User: The target is a nuclear transport factor 2 family protein from bacteria, and the chain shown may be one domain of a longer one. The binder is a 66-residue minibinder.
Target sequence: MRPTVETLIKQAYTAFNNRDIDAVLMLMTPDVHWPNGWEGGYVEGHDDVRAYWTRQWKELDPYVQPISIHQREDEKIVVNVRQQVKDKHGKPLFNGMVKHIYTIESGLIKSMEIEY
Starting binder: SAEELIRQLRKLKKQFKRMMKKIMEEMEEGGGDDEESEDLEIQLMYFMRMFGRQKRKLLRELEKAQ

The predicted pose of the binder on its target:
Amino acid sequence: MRPTVETLIKQAYTAFNNRDIDAVLMLMTPDVHWPNGWEGGYVEGHDDVRAYWTRQWKELDPYVQPISIHQREDEKIVVNVRQQVKDKHGKPLFNGMVKHIYTIESGLIKSMEIEY
Amino acid sequence: SAEELIRQLRKLKKQFKRMMKKIMEEMEEGGGDDEESEDLEIQLMYFMRMFGRQKRKLLRELEKAQ
């Protein structure tokens, strides 16, 4: 795995945890395919990702920590993530490990899939 | 396509079963600790609601594809 891809992925998680949507979107292709893990289905492109996260953060307070990052034989990037989700009052709703599987295109995030 | 949506529903069912198994195993290993059991029940409800939303969305899409 190229070091620039690992840095890109880590930067995306840091920006998300800081609620810096612009910083995360700059790391994604304009036509990014992103899972709506909370409401179901997928969102397409920067505007839809922004709208989805804006809705999510009105009700949830997620925190995502990359624990390990490796490249699969098909070149996809697998990240083992500790996900901590609280409601807006600080009540813990989830704390556990999930997998995020990324497709990279032209040095940017093209798509992601979540595996539980 | 309807075929892809059916595959996604099968994948969702498998992921739900896997998560349920993990939570149930943690409840048994916790040995009846009231606070730990309550936290696990909250996580169970969170995932049941999340998978329920995803399942309903896929079923609606499948109905449109048929």
């Amino acid at each position: 795995m190229r070091p620039t891809v690992e840095t890109l992925i880590k930067q995306a998680y840091t920006a998300f945890n800081n609620r810096d949507i612009d910083a995360v979107l700059m790391l994604m292709t304009p036509d990014v395919h992103w899972p709506n893990g909370w409401e179901g289905g997928y969102v397409e492109g920067h505007d839809d990702v922004r709208a989805y996260w804006t809705r999510q953060w009105k009700e949830l307070d997620p925190y995502v920590q990359p624990i390990s990052i490796h490249q699969r034989e098909d070149e996809k990037i697998v990240v083992n993530v500790r996900q901590q989700v609280k409601d807006k009052h600080g009540k813990p709703l989830f704390n556990g490990m999930v997998k995020h599987i990324y497709t990279i295109e032209s040095g940017l995030i093209k798509s992601m899939e979540i595996e539980y | 396509s309807a075929e892809e949506l059916i595959r996604q529903l099968r994948k969702l069912k498998k992921q739900f079963k896997r998560m349920m198994k993990k939570i149930m195993e943690e409840m048994e290993e916790g040995g009846g600790d009231d606070e730990e059991s309550e936290d696990l029940e909250i996580q169970l409800m969170y995932f049941m609601r999340m998978f329920g939303r995803q399942k309903r969305k896929l079923l609606r899409e499948l109905e449109k594809a048929q």
What does the binding site look like?

Advisor: It is a strand surface edged by loops. Target Tyr42, Val85, Leu93, Phe94 and Asn95 lie on strands, target Gly37, Trp38 and Glu39 form a loop, and target Tyr116 ends the chain. Two binder helices cover it. On helix 1, Gln15, Arg18 and Met19 meet target Tyr116 and its neighbor Ile114. On helix 2, Ile42, Gln43, Tyr46 and Phe47 cover target Leu93 and Phe94, while Met50, Arg53, Gln54 and Lys57 reach the Gly37 to Gly41 stretch. The structures and binding effects discussed here are all computed estimates, and only experiments could confirm them.

User: Round 1 is one edit to the starting design, K22R on helix 1. What does Lys22 do?

Advisor: Binder Lys22 only grazes target Tyr116. The edit is neutral by the calculation, so the starting design remains the reference. Arg22 makes similarly light contact with target Met97 and Tyr116. The likely reason is that one positive side chain replaces another at the interface's edge.

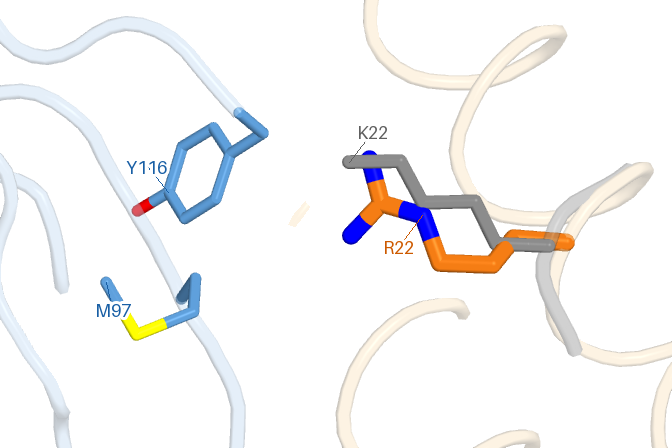
Binder K22R near target Met97 and Tyr116, with the old side chain in gray, the new one in orange and target residues in blue. Each close-up shows one of several predicted models, with close polar atoms joined by dashes; the text goes by what most predictions agree on, which may be fewer bonds.

User: Round 2 combines K11H and R18E on helix 1 with Q43K and Y46F on helix 2. What is at stake?

Advisor: Lys11 has no steady contact. The Arg18 side chain hydrogen-bonds to the backbone of target Tyr116, and Gln43 does the same to target Asn95 while packing on target Phe94. Tyr46 packs on target Val85, Leu93 and Phe94. The combination is disfavored by the calculation, and the reference stands. The model gives no dependable pose, so new contacts can't be read. R18E reverses a charge and may contribute, but the four edits can't be separated.

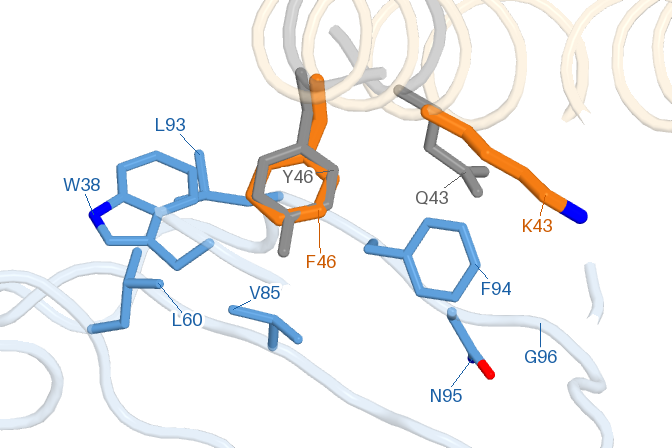
Binder Y46F and Q43K, drawn with target Trp38, Leu60, Val85, Leu93, Phe94, Asn95 and Gly96.

User: Round 3 also edits the starting design: Q15Y, I42V, Q43W and R53Y.

Advisor: Gln15 packs on target Tyr116 and hydrogen-bonds to the backbone of target Ile114. Ile42 packs on target Lys91 and Leu93, and Gln43 holds target Phe94 and Asn95. Arg53 packs on target Trp38 and hydrogen-bonds to its backbone. With all four edits, the binder is less likely to bind, by the model, and the reference is unchanged. Its placement is too uncertain to list contacts. Three polar or charged side chains become bulky aromatics, which may be hard to fit, though no single edit can be blamed.

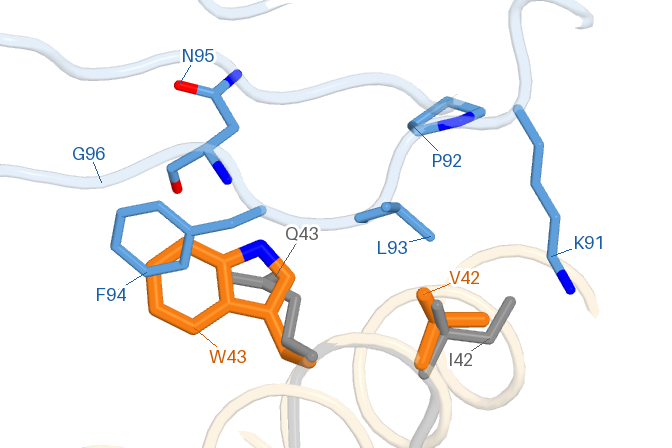
Binder Q43W and I42V, laid onto the earlier design's pose, with target Lys91, Pro92, Leu93, Phe94, Asn95 and Gly96.

User: Round 4 is a single edit, Q54I on helix 2. What does Gln54 contribute?

Advisor: Its side chain hydrogen-bonds to the backbone of target Gly37 and packs on target Gly40. With isoleucine there, the modelled interface deteriorates, and the starting design is still the reference. No trustworthy pose emerges. Isoleucine's side chain can't hydrogen-bond, so losing the link to Gly37 is a plausible cause.

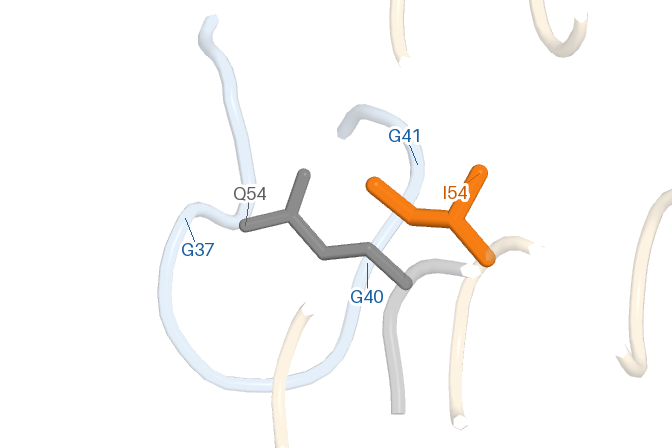
Binder Q54I, laid onto the earlier design's pose, beside target Gly37, Gly40 and Gly41.

User: Round 5 brings F16R on helix 1 and D39M, R49L and M50V on helix 2.

Advisor: Phe16, Asp39 and Arg49 have no steady target contacts, while Met50 packs on target Gly37 and Tyr116. The group is favored by the calculation, so all four edits carry forward into a new reference. Met39 now packs on target Pro92, Leu93 and Phe94, and Val50 on target Trp38. Leu49 brushes Trp38, and Arg16 still touches nothing steadily. Elsewhere, binder Gln8 gains target Tyr42 and Arg53 gains target Glu39. Swapping a charged residue for a hydrophobic one beside Leu93 and Phe94 probably helps, but the credit belongs to the group.

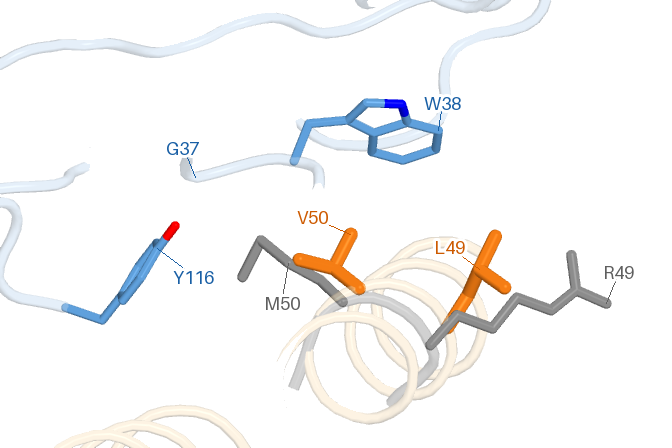
Binder M50V and R49L near target Gly37, Trp38 and Tyr116.

User: Round 6 edits that new reference with Q43N and F47V, both on helix 2.

Advisor: Gln43 packs on target Phe94 and hydrogen-bonds to the backbone of target Asn95, while Phe47 packs on target Phe94 and Tyr116. The modelled interface improves, and both edits are kept. Asn43 retains both of Gln43's contacts, while Val47 meets Phe94 only lightly. Arg53 regains its hydrogen bond to the backbone of target Trp38, but Arg18 loses its bond to Tyr116. The smaller side chains may fit more easily, though the contacts are mixed and the two edits are not separated.

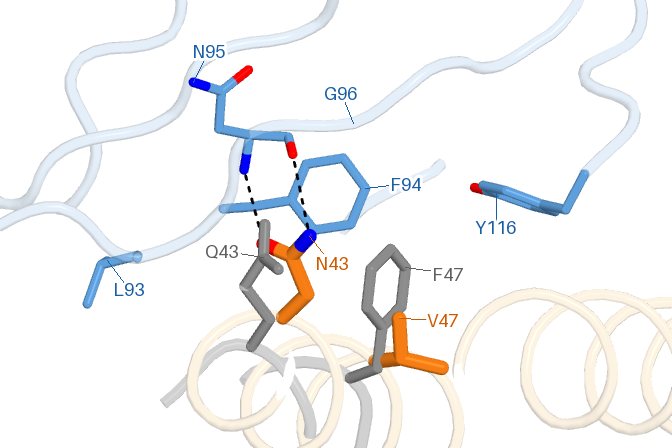
Binder Q43N and F47V around target Leu93, Phe94, Asn95, Gly96 and Tyr116.

User: Round 7 pairs R53H with K57R, at the loop end of helix 2.

Advisor: Arg53 packs on target Trp38 and hydrogen-bonds to its backbone. Lys57 packs on target Glu39 and Gly40 and hydrogen-bonds to Gly40's backbone. The pair is disfavored by the calculation, leaving the round 6 design as reference. His53 keeps the packing on Trp38 but not the hydrogen bond, whereas Arg57 keeps its bond to Gly40. The shorter histidine looks the likelier problem, but that is an inference from a joint edit.

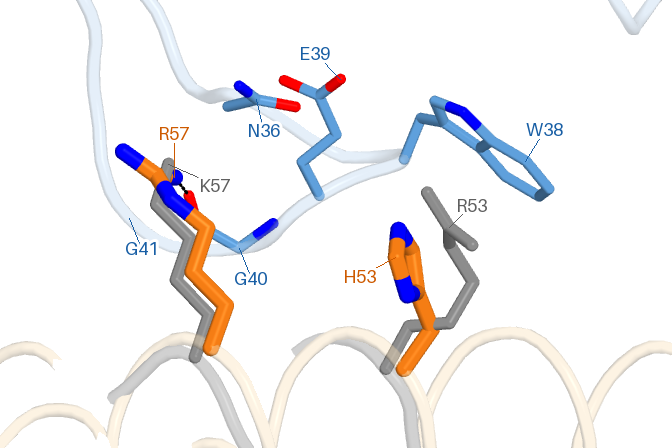
Binder K57R and R53H, with target Asn36, Trp38, Glu39, Gly40 and Gly41.

User: Round 8 makes four hydrophobic replacements: Q15V, R53I, Q54L and K57I.

Advisor: All four original side chains hydrogen-bond to target backbone: Gln15 to Ile114 and Tyr116, Arg53 to Trp38, Gln54 to Gly37 and Lys57 to Gly40. The edited binder is far less likely to bind, by the model, and the reference stays put. The model can't place it reliably. None of the new side chains can hydrogen-bond, which probably costs a good deal in total, though the shares are unknown.

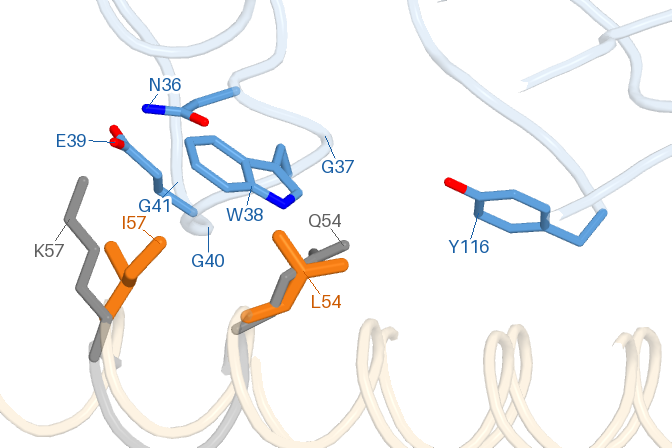
Binder Q54L and K57I, laid onto the earlier design's pose, with target Asn36, Gly37, Trp38, Glu39, Gly40, Gly41 and Tyr116.

User: Round 9 has M19F on helix 1, then Q54N, K57S and L58F on helix 2.

Advisor: Met19 packs on target Tyr116, Gln54 holds Gly37 and Gly40, Lys57 holds Glu39 and Gly40, and Leu58 just reaches target Gly41. The modelled interface deteriorates sharply, so none of this is adopted. There is no firm pose to read. Asn54 and Ser57 are polar but shorter, so they may not reach their old partners. The phenylalanines could matter equally.

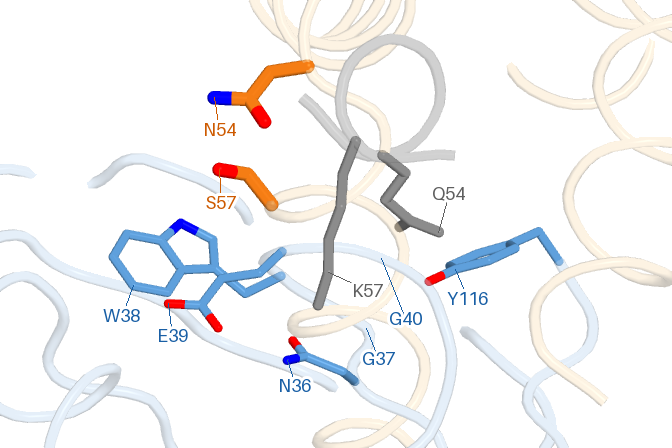
Binder Q54N and K57S, laid onto the earlier design's pose, near target Asn36, Gly37, Trp38, Glu39, Gly40 and Tyr116.

User: Round 10 is I42F with K57I, again on the round 6 reference.

Advisor: Ile42 packs on target Leu93, and Lys57 has its contacts with target Glu39 and Gly40. The pair is strongly disfavored by the calculation, and the reference holds. Phe42 packs on target Pro92 instead of Leu93, and Ile57 keeps Glu39 but loses Gly40. Hydrogen bonds from Gln15 and Arg53 disappear too. The larger ring at 42 and the lost charge at 57 are both reasonable suspects.

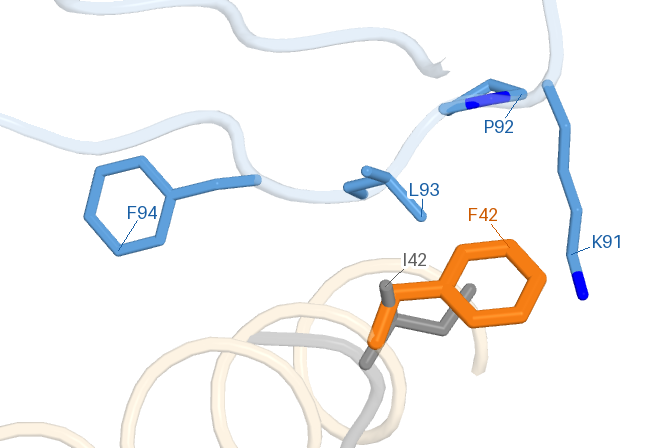
Binder I42F beside target Lys91, Pro92, Leu93 and Phe94.

User: Round 11 repeats K22R, now in the round 6 reference. Has Lys22's role changed?

Advisor: Yes, its side chain now hydrogen-bonds to the backbone of target Met97. Even so, the edit makes essentially no difference in the model, and Lys22 stays. Arg22 makes the same hydrogen bond, which fits the result.

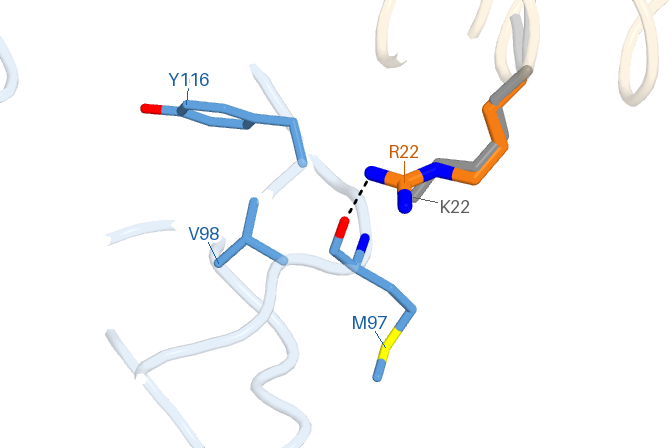
Binder K22R near target Met97, Val98 and Tyr116.

User: Round 12 isolates R53Y.

Advisor: Arg53 packs on target Trp38 and hydrogen-bonds to its backbone. With tyrosine, the binder is far less likely to bind, by the model, so Arg53 remains. Tyr53 packs on target Glu39 instead. Gln54 picks up a hydrogen bond to Trp38's backbone, but Gln15 and Lys57 each lose one. Giving up a positive charge near Glu39 may be part of the cost.

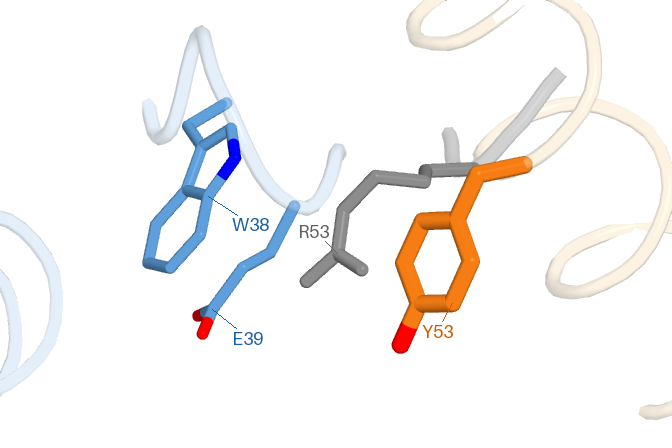
Binder R53Y with target Trp38 and Glu39.

User: Round 13 puts R53Y together with M39L.

Advisor: Met39 packs on target Phe94 and Asn95, and Arg53 has its usual hold on Trp38. The modelled interface deteriorates badly, and the reference doesn't change. No contacts can be assigned with confidence. R53Y alone already gives a large loss, so this says little about leucine at 39.

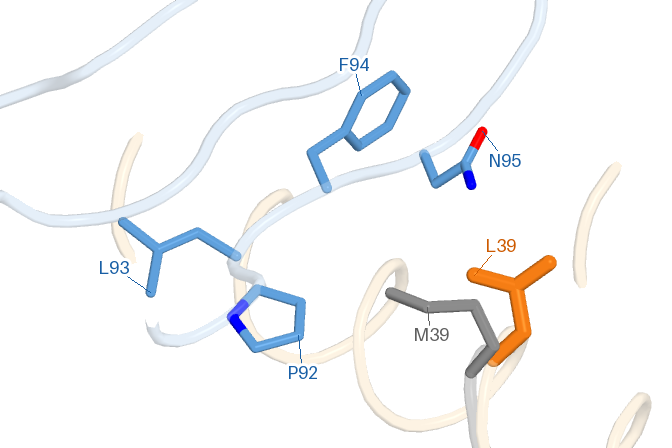
Binder M39L with target Pro92, Leu93, Phe94 and Asn95.

User: Round 14 is M19Q on helix 1, a polar side chain for a hydrophobic one.

Advisor: Met19 packs on target Tyr116. The edit is favored by the calculation, and Gln19 joins the reference. It still packs on Tyr116, and binder Arg16 now packs there and hydrogen-bonds to that residue too. In exchange, Gln15 and Lys22 lose hydrogen bonds and Phe51 loses its packing. Tyrosine can accommodate polar neighbors, which may help, but the mixed contacts don't fully explain the gain.

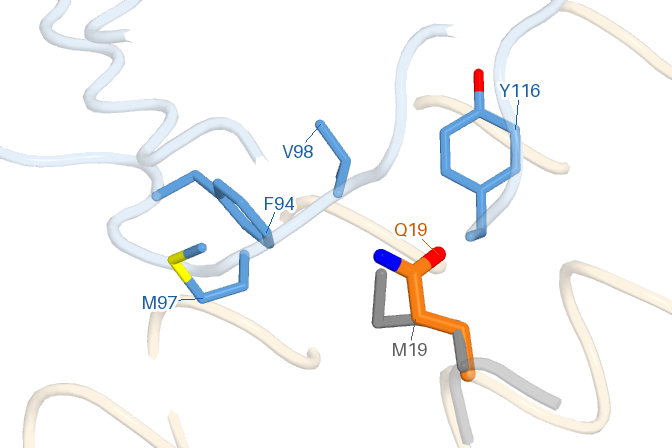
Binder M19Q beside target Phe94, Met97, Val98 and Tyr116.

User: Round 15 edits this newer reference with Q15Y, Q19F, M39S and R53E.

Advisor: Gln15 and Gln19 pack on target Tyr116, Met39 on target Pro92, Phe94 and Asn95, and Arg53 on target Trp38. The set is strongly disfavored by the calculation, so the round 14 design stays. The predicted placement is unreliable. R53E puts a negative charge near target Glu39, and M39S removes a hydrophobic contact. Either could hurt, and the round can't rank them.

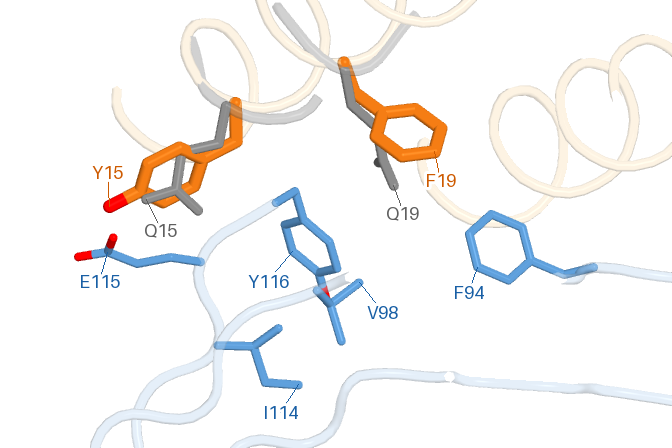
Binder Q15Y and Q19F, laid onto the earlier design's pose, with target Phe94, Val98, Ile114, Glu115 and Tyr116.

User: Round 16 is Q54M alone. Methionine is long and flexible, so how does it compare?

Advisor: Gln54 hydrogen-bonds to the backbone of target Gly37 and packs on Gly40. With Met54 the modelled interface deteriorates, and glutamine is retained. Methionine packs on target Gly37, Glu39 and Gly40, but the hydrogen bond is gone, as are Arg16's contacts with Tyr116. Extra packing apparently doesn't make up for the lost polar contacts.

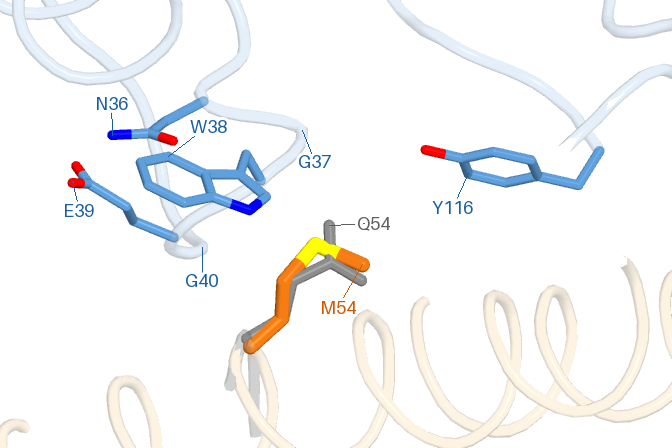
Binder Q54M around target Asn36, Gly37, Trp38, Glu39, Gly40 and Tyr116.

User: Round 17 is I42V alone.

Advisor: Ile42 packs on target Leu93. The edit is neutral by the calculation, and Ile42 stays in the reference. Val42 also packs on Leu93, as expected of a slightly smaller hydrophobic side chain, although Arg16's hydrogen bond to Tyr116 drops out.

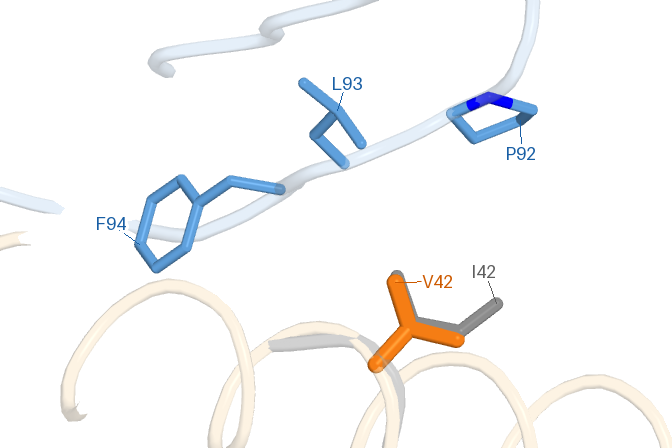
Binder I42V with target Pro92, Leu93 and Phe94.

User: Round 18 changes R16M, N43A, Y46H and R53D.

Advisor: Arg16 packs on and hydrogen-bonds to target Tyr116, Asn43 holds Phe94 and Asn95, Tyr46 covers Val85, Leu93 and Phe94, and Arg53 packs on Trp38. With all four changed, the binder is far less likely to bind, by the model, and the reference survives intact. Its pose can't be trusted. Alanine can't replace Asn43's side-chain hydrogen bond, and R53D reverses a charge near Glu39, but the loss is shared among four edits.

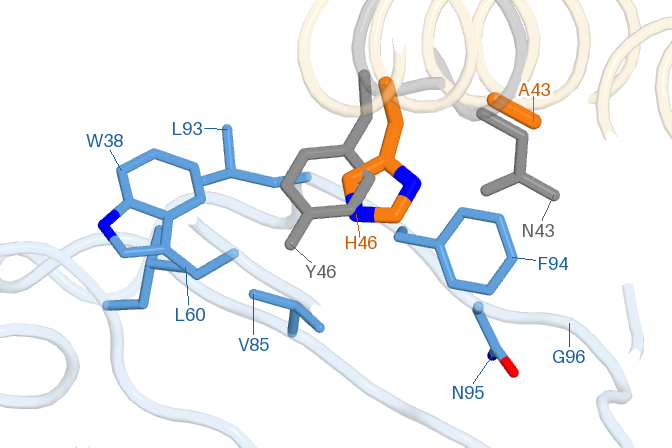
Binder Y46H and N43A, laid onto the earlier design's pose, with target Trp38, Leu60, Val85, Leu93, Phe94, Asn95 and Gly96.

User: Round 19 pairs L12S on helix 1 with K57R on helix 2.

Advisor: Leu12 has no steady target contact, while Lys57 packs on target Glu39 and Gly40 and hydrogen-bonds to Gly40's backbone. The pair leaves the prediction about level, so neither edit is adopted. Ser12 still touches nothing steadily. Arg57 packs on Glu39 and hydrogen-bonds to the backbone of both residues, consistent with keeping the positive charge. Contacts near Tyr116 shift among Gln15, Arg16 and Arg18.

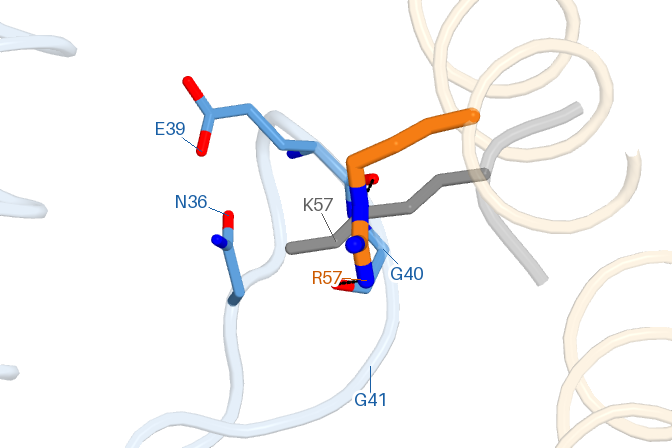
Binder K57R with target Asn36, Glu39, Gly40 and Gly41.

User: Which design is the overall best, then?

Advisor: The round 14 design, which carries F16R, M19Q, D39M, Q43N, F47V, R49L and M50V. The model strongly favors it over the starting binder, with a confident predicted interface.
Final binder: SAEELIRQLRKLKKQRKRQMKKIMEEMEEGGGDDEESEMLEINLMYVMLVFGRQKRKLLRELEKAQ

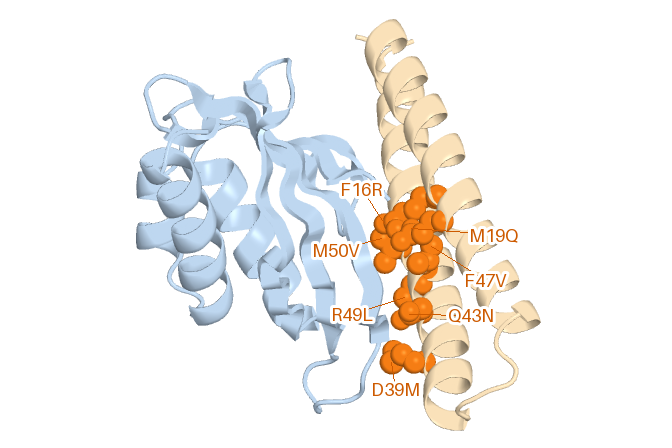
The whole final complex, with the target in pale blue, the binder in pale orange and the side chains that differ from the start as orange spheres.

User: What does this target want from a binder?

Advisor: The predictions favor hydrophobic cover over the strands, polar side chains that reach exposed backbone, and positive charge near Glu39.

On helix 2, position 42 wants a modest aliphatic side chain: isoleucine and valine are equivalent, while phenylalanine fails alongside K57I. Met39 adds cover on Pro92 and Phe94, though it arrived in a group. Tyr46 spans Val85, Leu93 and Phe94, and its replacements were only tested in losing groups. Position 43 suits asparagine or glutamine, which both hold Phe94 and Asn95.

At the loop, Gln54 has the clearest case for a hydrogen-bonding side chain, since isoleucine and methionine each lose on their own. Arg53 is also well supported: tyrosine alone is much worse, and histidine, isoleucine, glutamate and aspartate appear only in losing combinations. Position 57 seems to want a positive charge, with lysine or arginine serving.

On helix 1, Gln15, Arg16 and Gln19 gather around Tyr116. Glutamine beats methionine at 19, and phenylalanine there appears only in losing groups. Position 22 accepts lysine or arginine.

What to avoid is trading the polar side chains at 53 and 54 for greasy ones, even when packing seems to increase. Acidic residues facing the Glu39 loop also look unwise, though they were never tested alone.